The target was an ester cyclase from an Actinomycetes bacterium.

Target sequence: MRQMVLKVGVATLAAVVLHRLRRRHRGGHEDVVRAYFDAWSDGDGEAMRDLVSDDYQAHVHMLEGTEERDADELISVVGSHAEAFSEVDYELHEVISHNGCVAVRATMHASHEETGRDGEIDGIAILRFDGDRIAEEWSSWDYLGLAGQLGLVESA

Starting nanobody, numbered sequentially along the chain: EVQLQASGGGLVQAGGSLRLSCAASGSNANPYPTAWYRQSPGKERELVAKSHLFLKYYADSVKGRFTISNDAAKNTVDLQMNSLKPEDTAVYYCNALYLRISGGILEGTDVWGQGTQVTVSS

The two are predicted to dock like this:
Amino acid sequence: MRQMVLKVGVATLAAVVLHRLRRRHRGGHEDVVRAYFDAWSDGDGEAMRDLVSDDYQAHVHMLEGTEERDADELISVVGSHAEAFSEVDYELHEVISHNGCVAVRATMHASHEETGRDGEIDGIAILRFDGDRIAEEWSSWDYLGLAGQLGLVESA
Amino acid sequence: EVQLQASGGGLVQAGGSLRLSCAASGSNANPYPTAWYRQSPGKERELVAKSHLFLKYYADSVKGRFTISNDAAKNTVDLQMNSLKPEDTAVYYCNALYLRISGGILEGTDVWGQGTQVTVSS
């Protein structure tokens, strides 16, 4: 049994190489996802454009329903987000890679410029990759909770 | 109760600029989201610009020329209109959605300001 390790040959080496490539690929996607949220935190539209594919599409649940975004619209919203909020920090909790997708549970911390109030909300996103770039996103964030924290919703 | 007052319209030459302002008044609630619409004679009212939390939307006909912004010190939502064209001639209206939660139910009431005339001469 012990001596067989050295005699297993090419097939065992290929399995080890394949395993290492899969690990590297998964780590690469998670690194892109972290950079994606850093771009939101920094308001960095140039960085964001490098992280998404040309045919990027997002499906985002907002207060009035689902919003669809392409890559140009994403860059525009990153800018508007940076105008509306300061001290933005996206804290990632679970980051789960499977079959070319990354699922994320995160908390957004930010100061809202217009109201002067702080916001802290949770969200979930699924990011589908095409190669090393994000090609599609599904996300839902607690924007009603955010509006409440900012004093934009009246309570009875 | 929330009330909206739109101002800043007038007559301007093509290529000129105007700044419209929509002042919201009401004790502790901001109307939200906020938007600018316009209506030309014989046409339906159309959305010009909308601000929703951090999201900004513009009609294709005004992208790059118009900017919606908030002024927290004045409690206003402004529409900066640059490079004006005769086809921008319309009555401009501000609108907001007043959100309330009562008994676990989210309710929204549209609030409209009075219109302000913008006329762009060639």
């Amino acid at each position: 049994m012990r001596q067989m390790v050295l005699k297993v040959g090419v097939a065992t080496l290929a399995a080890v190489v394949l395993h290492r490539l899969r690990r590297r690929h998964r780590g690469g996607h998670e690194d892109v996802v972290r950079a994606y949220f850093d771009a939101w935190s920094d308001g960095d539209g140039e960085a964001m454009r490098d992280l998404v594919s040309d045919d990027y599409q997002a499906h985002v649940h907002m207060l009035e329903g689902t919003e669809e975004r392409d890559a140009d619209e994403l860059i525009s919203v990153v800018g508007s987000h940076a105008e509306a909020f300061s001290e933005v920090d996206y804290e990632l909790h679970e980051v789960i890679s499977h079959n070319g997708c990354v699922a994320v549970r995160a908390t957004m911390h930010a100061s809202h410029e217009e109201t002067g109030r702080d916001g802290e909300i949770d969200g979930i996103a699924i990011l589908r990759f095409d190669g090393d770039r994000i090609a599609e996103e599904w996300s839902s964030w607690d924007y009603l909770g955010l509006a409440g924290q900012l004093g934009l919703v009246e309570s009875a | 109760e929330v009330q909206l007052q739109a101002s800043g319209g007038g007559l301007v030459q093509a290529g000129g600029s105007l700044r419209l302002s929509c002042a919201a008044s009401g004790s502790n609630a901001n109307p939200y989201p906020t938007a600018w619409y316009r209506q030309s004679p014989g046409k339906e009212r159309e959305l010009v610009a909308k601000s929703h939390l951090f999201l900004k939307y513009y009609a294709d006909s005004v992208k790059g020329r118009f900017t919606i912004s908030n002024d927290a010190a004045k409690n206003t939502v402004d529409l900066q209109m640059n490079s004006l064209k005769p086809e921008d001639t319309a009555v401009y209206y501000c609108n907001a959605l007043y959100l309330r939660i009562s008994g676990g139910i989210l309710e929204g009431t549209d609030v409209w300001g009075q219109g302000t005339q913008v006329t762009v001469s060639s």

All structures and binding outcomes here were predicted, not measured.

In terms of predicted binding, the first trial, Lys50 to Arg with Phe54 to Asp, was a large step backward from the starting parent. In the binder's CDR2, Lys50 had formed a salt bridge with target Glu64, and Phe54 had nestled among target Val77, His81, Phe85 and Tyr143. The variant could not be placed reliably. Arginine preserved the charge, so I suspected the carboxylate, a poor match for a largely hydrophobic pocket.

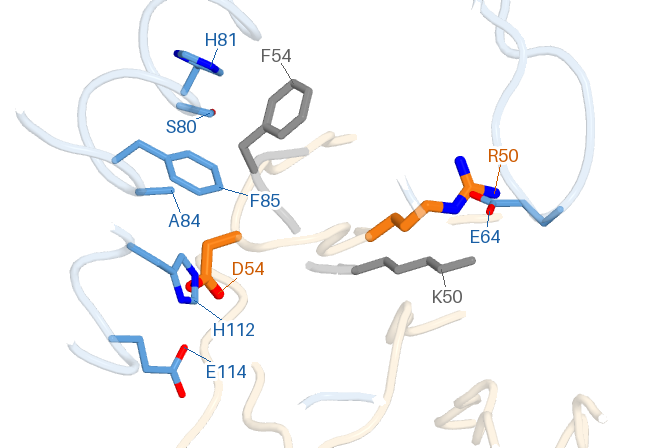
Lys50 to Arg and Phe54 to Asp, with old side chains gray, new ones orange, and target residues including Glu64, His81 and Phe85 blue. These views use one predicted model apiece and draw its polar contacts as dashes; the discussion ignores those that don't recur across predictions.

Tyr32 to Lys with Leu99 to His was a predicted loss for binding. Tyr32 in CDR1 had rested on target Leu152, and Leu99 in CDR3 on target Val153. No dependable pose emerged, though both substitutions put more polar groups where the parent had met hydrocarbon.

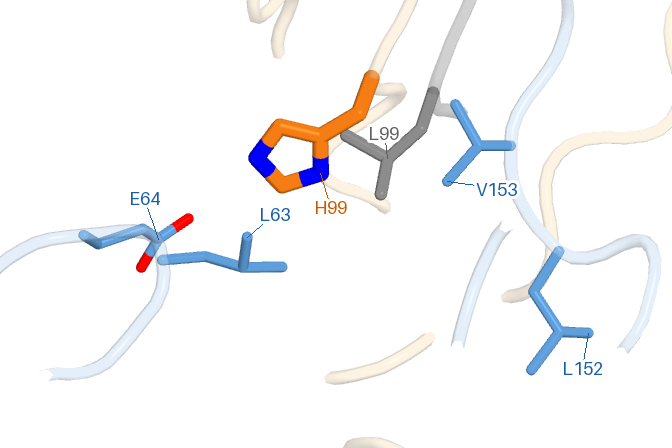
Leu99 to His, with target Leu63, Glu64, Leu152 and Val153.

The variant carrying Leu53 to Phe and Ser102 to Thr was predicted to bind worse. Leu53 had lain against target Tyr143 and Leu146, while Ser102 only grazed target Ala156. The ring may have fitted the leucine's site poorly, but the pose was too uncertain to tell.

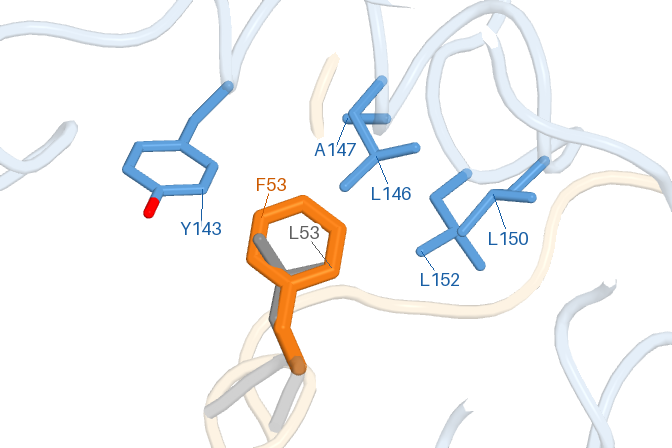
Leu53 to Phe, with target Tyr143, Leu146 and Ala147.

Taken as a pair, Tyr32 to Leu and Leu53 to Arg gave a variant expected to bind far less tightly than the parent. It had no trustworthy pose. Plausibly, a charge was unwelcome beside target Tyr143 and Leu146, although losing the tyrosine ring from target Leu152 could also have mattered.

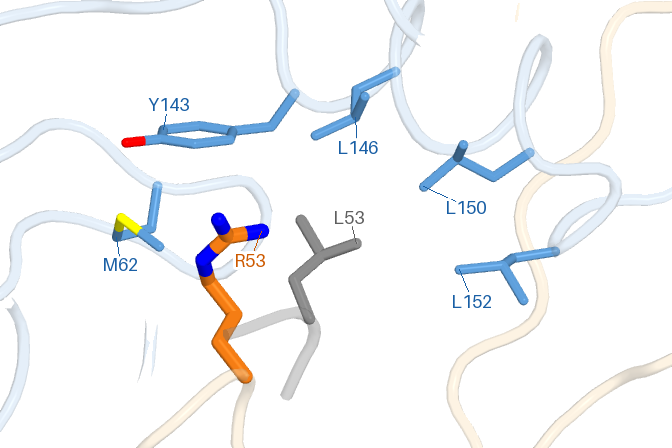
Leu53 to Arg, with target Met62, Tyr143, Leu146 and Leu150.

With Tyr32 to Asn and Lys50 to Thr, modelled binding was essentially unaffected, and the parent was kept. Asn32 still lay against target Leu152, while Thr50 gave up the salt bridge to target Glu64. Binder Ala29, Leu53 and Ala72 picked up packing on target Glu154, Ala147 and Thr115, respectively. Either the ring and the bridge were dispensable here, or the new contacts compensated.

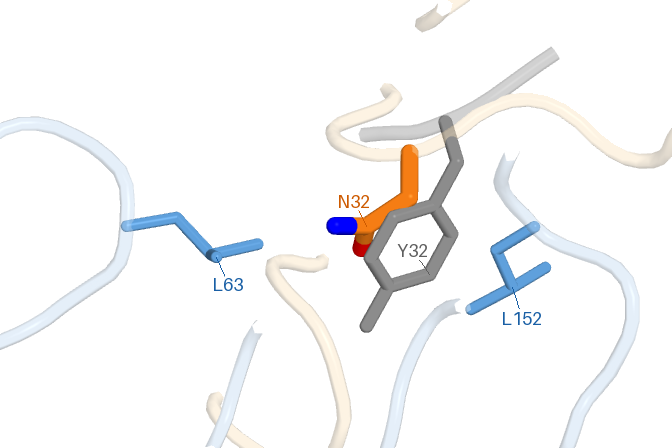
Tyr32 to Asn, with target Leu63 and Leu152.

When it came to Phe54 to Val with Ser102 to Gln, predicted binding got much worse. The complex was too uncertain to read, but Ser102 had hardly touched the target, so the likelier cause was that valine could not fill the space between target Val77, His81, Phe85 and Tyr143.

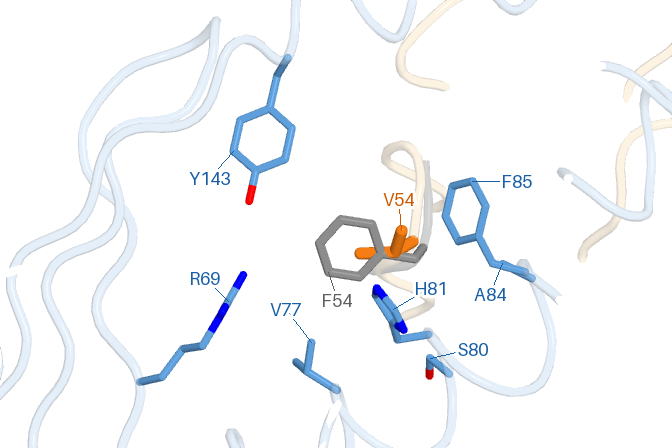
Phe54 to Val, with target Val77, His81, Phe85 and Tyr143.

In terms of computed binding, Asn30 to Leu with His52 to Arg was a large improvement, and this variant became the parent. Leu30 kept the contact with target Leu152, now matching one nonpolar side chain to another. His52 had simply leaned on target Leu63 and Glu64, whereas Arg52 formed salt bridges with both Glu64 and Glu67. Binder Lys50, Lys56 and Tyr57 lost their polar links to target Glu64, Glu83 and Glu67, respectively. Both substitutions made chemical sense, and the trial did not separate them.

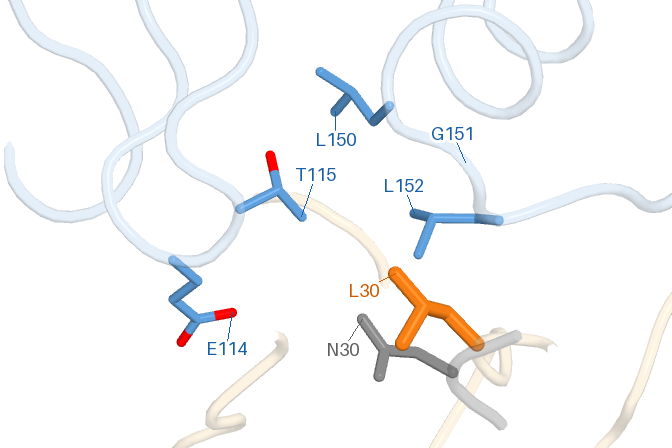
Asn30 to Leu, with target Thr115, Leu150 and Leu152.

Asn28 to Thr with Pro33 to Ala was a large predicted gain for binding, and both were carried forward. Neither new residue touched the target steadily, and Pro33 had only brushed target Glu64, so direct contacts did not explain it. Nearby, binder Tyr32 moved from target Leu152 to Ala147, Leu53 also reached that alanine, and Arg52 added packing against target Glu64. The pair may have let CDR1 settle differently.

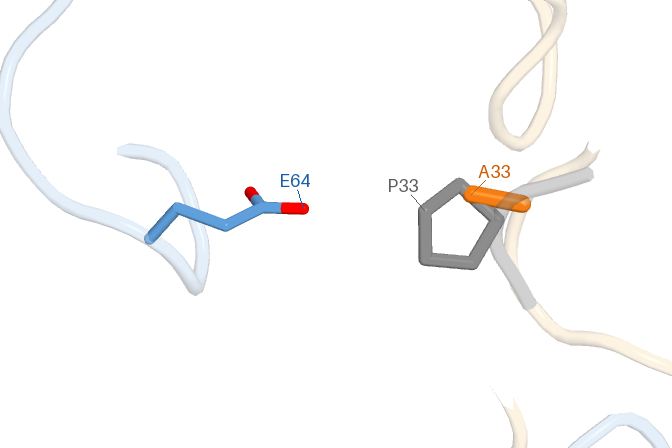
Pro33 to Ala, with target Glu64.

The variant with Tyr32 to Asn and Ile101 to Phe was modelled to bind far worse than this new parent. Tyr32 had covered target Leu63 and Ala147, whereas Asn32 hydrogen-bonded to the backbone of target Leu152. Phe101 retained the main-chain hydrogen bonds to target Glu154 and Ala156 but lost the isoleucine's packing on Val153. Asn32 had been tolerated earlier, so either the tyrosine mattered more in its new position or Phe101 carried much of the cost.

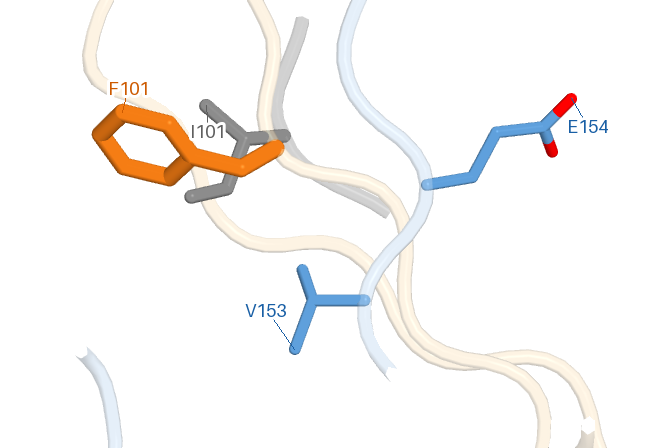
Ile101 to Phe, with target Val153 and Glu154.

Taken together, Leu99 to Val and Ser102 to Phe were expected to leave binding weaker than the parent's. Val99 preserved both the packing on target Val153 and the backbone bond to Glu154, Phe102 settled against target Ala156, and binder Ile101 reached target Leu144. Nothing in these contacts accounted for the decline.

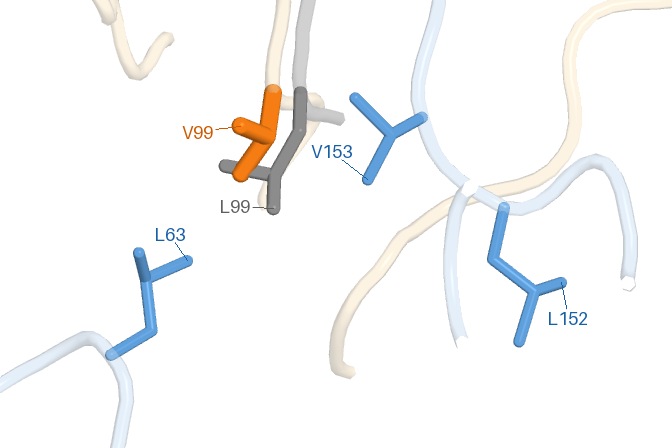
Leu99 to Val, with target Leu63, Leu152 and Val153.

With Leu53 to Ile and Phe54 to Leu, predicted binding suffered badly. Ile53 stayed on target Tyr143 but traded Ala147 for Leu146. Leu54 left the phenylalanine's pocket for target His112 and Glu114, losing a backbone hydrogen bond to target Ser80, and binder Leu55 came away from target Met62. Hydrophobicity alone was apparently insufficient here without the matching shape.

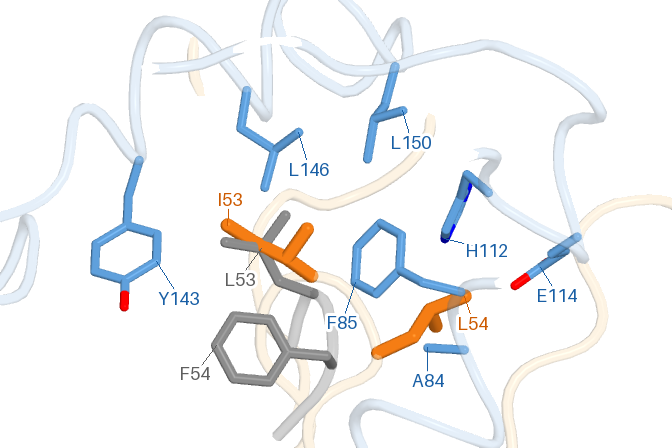
Leu53 to Ile and Phe54 to Leu, with target Phe85, His112, Glu114, Tyr143 and Leu146.

As for Arg52 to Asn with Ile101 to Val, computed binding got worse. The shorter, neutral Asn52 offered a hydrogen bond to target Glu64 in place of the salt bridges to Glu64 and Glu67. Val101 held its backbone bonds but no longer packed against target Val153. Either loss could have contributed.

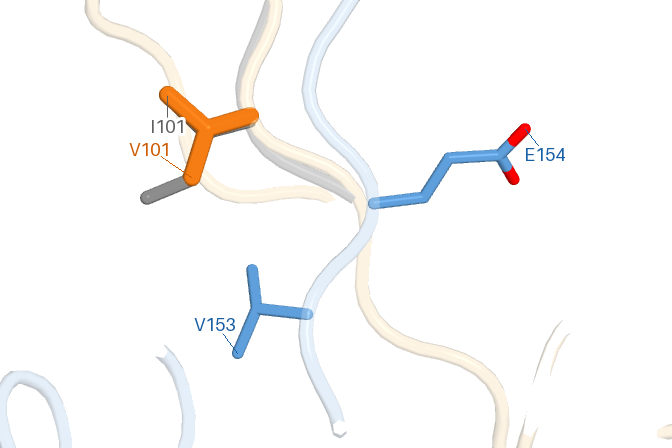
Ile101 to Val, with target Val153 and Glu154.

In terms of predicted binding, Leu30 to Glu with Arg52 to Tyr was a step back from the parent. Glu30 only skimmed target Gly151 and Leu152, giving up the leucine's packing. Tyr52 lay against target Met62 and hydrogen-bonded to Glu67, but could not pair charges as arginine had. Binder Lys50 regained its bridge to target Glu64, evidently without making up the difference.

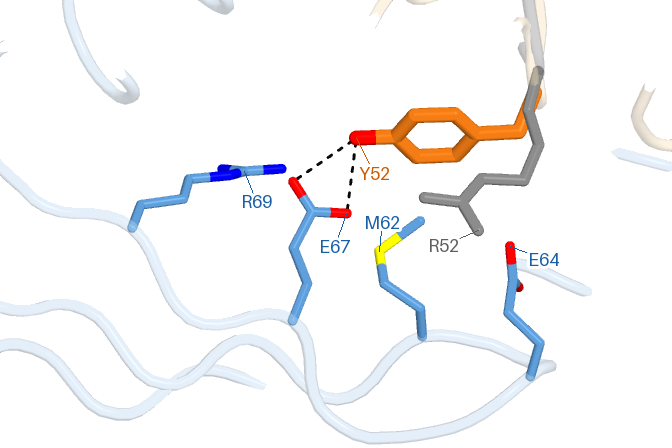
Arg52 to Tyr, with target Met62, Glu64, Glu67 and Arg69.

Leu53 to Thr with Ile101 to Leu was a heavy loss for modelled binding. The small, polar Thr53 let go of target Tyr143 and Ala147 and made only glancing contacts elsewhere. Leu101, like phenylalanine and valine before it, kept the backbone bonds but lost target Val153, suggesting that this contact depended on isoleucine's particular shape.

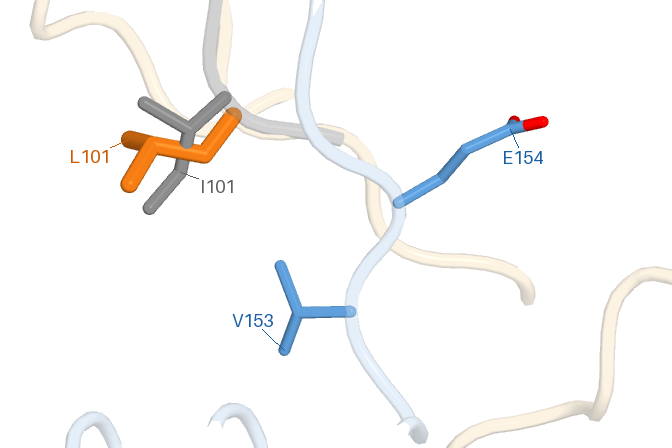
Ile101 to Leu, with target Val153 and Glu154.

The variant combining Leu30 to Pro and Tyr32 to Phe was predicted to bind far worse. Pro30 still met target Leu152, and Phe32 still covered target Leu63 and Ala147, so their contacts offered little explanation. Proline may have strained the CDR1 backbone, or the tyrosine hydroxyl may have mattered.

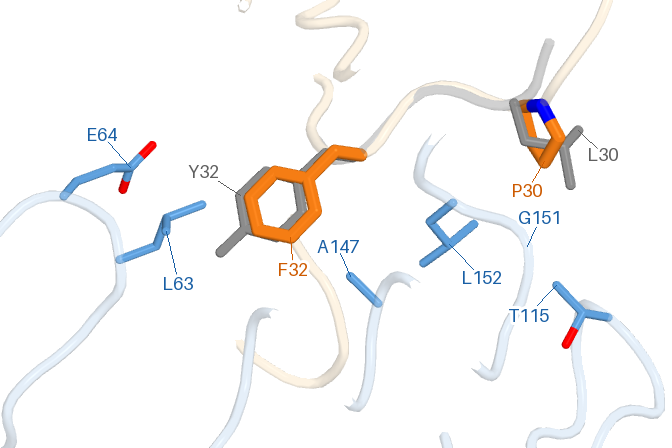
Leu30 to Pro and Tyr32 to Phe, with target Leu63, Ala147 and Leu152.

Taken as a pair, Leu30 to Lys and Arg52 to Phe gave a variant expected to bind less tightly than the parent. Lys30 maintained contact with target Leu152, but Phe52 turned from the two glutamates to target Tyr143. Binder Leu53 and Leu55 lost target Ala147 and Val77, respectively. Binder Lys50 and Tyr57 took up the vacated glutamates, which again seemed insufficient compensation.

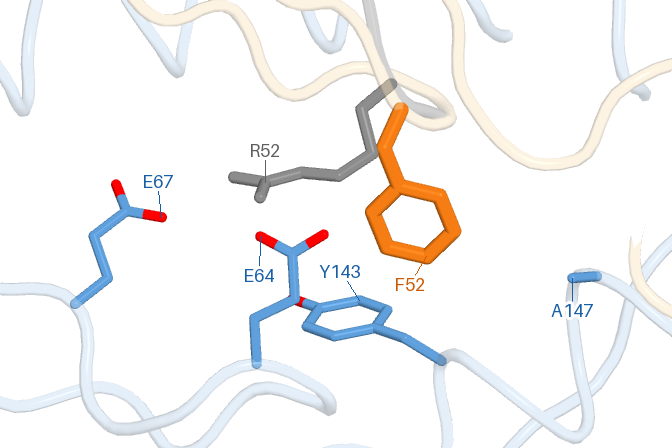
Arg52 to Phe, with target Glu64, Glu67, Tyr143 and Ala147.

The best design overall came from the eighth trial and carried Asn28 to Thr, Asn30 to Leu, Pro33 to Ala and His52 to Arg. It was predicted to bind far better than the starting nanobody, with a confidently modelled interface.

Final sequence: EVQLQASGGGLVQAGGSLRLSCAASGSTALPYATAWYRQSPGKERELVAKSRLFLKYYADSVKGRFTISNDAAKNTVDLQMNSLKPEDTAVYYCNALYLRISGGILEGTDVWGQGTQVTVSS

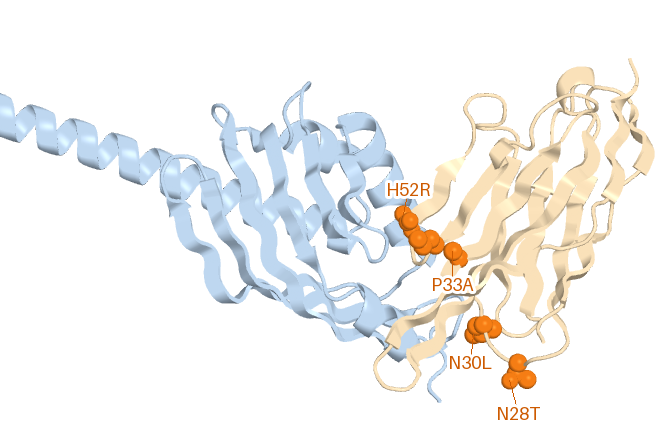
The whole final complex, with the target pale blue, the binder pale orange, and side chains that differ from the start as orange spheres.

The predictions favored a closely fitted hydrophobic CDR2 beside a well-placed positive charge. That meant Phe54 in the pocket of target Val77, His81, Phe85 and Tyr143, Leu53 against target Tyr143 and Ala147, and Arg52 spanning target Glu64 and Glu67. In CDR1 they favored a nonpolar Leu30 on target Leu152 and Tyr32 over target Leu63 and Ala147, together with the Thr28 and Ala33 pair. In CDR3 they favored Leu99 and Ile101 against target Val153, with main-chain hydrogen bonds to target Glu154 and Ala156.

Because substitutions came in pairs, the things to avoid remained inferences: smaller or charged residues at binder position 54, neutral ones at 52, charge or proline at 30, and even conservative replacements at 53, 99 and 101.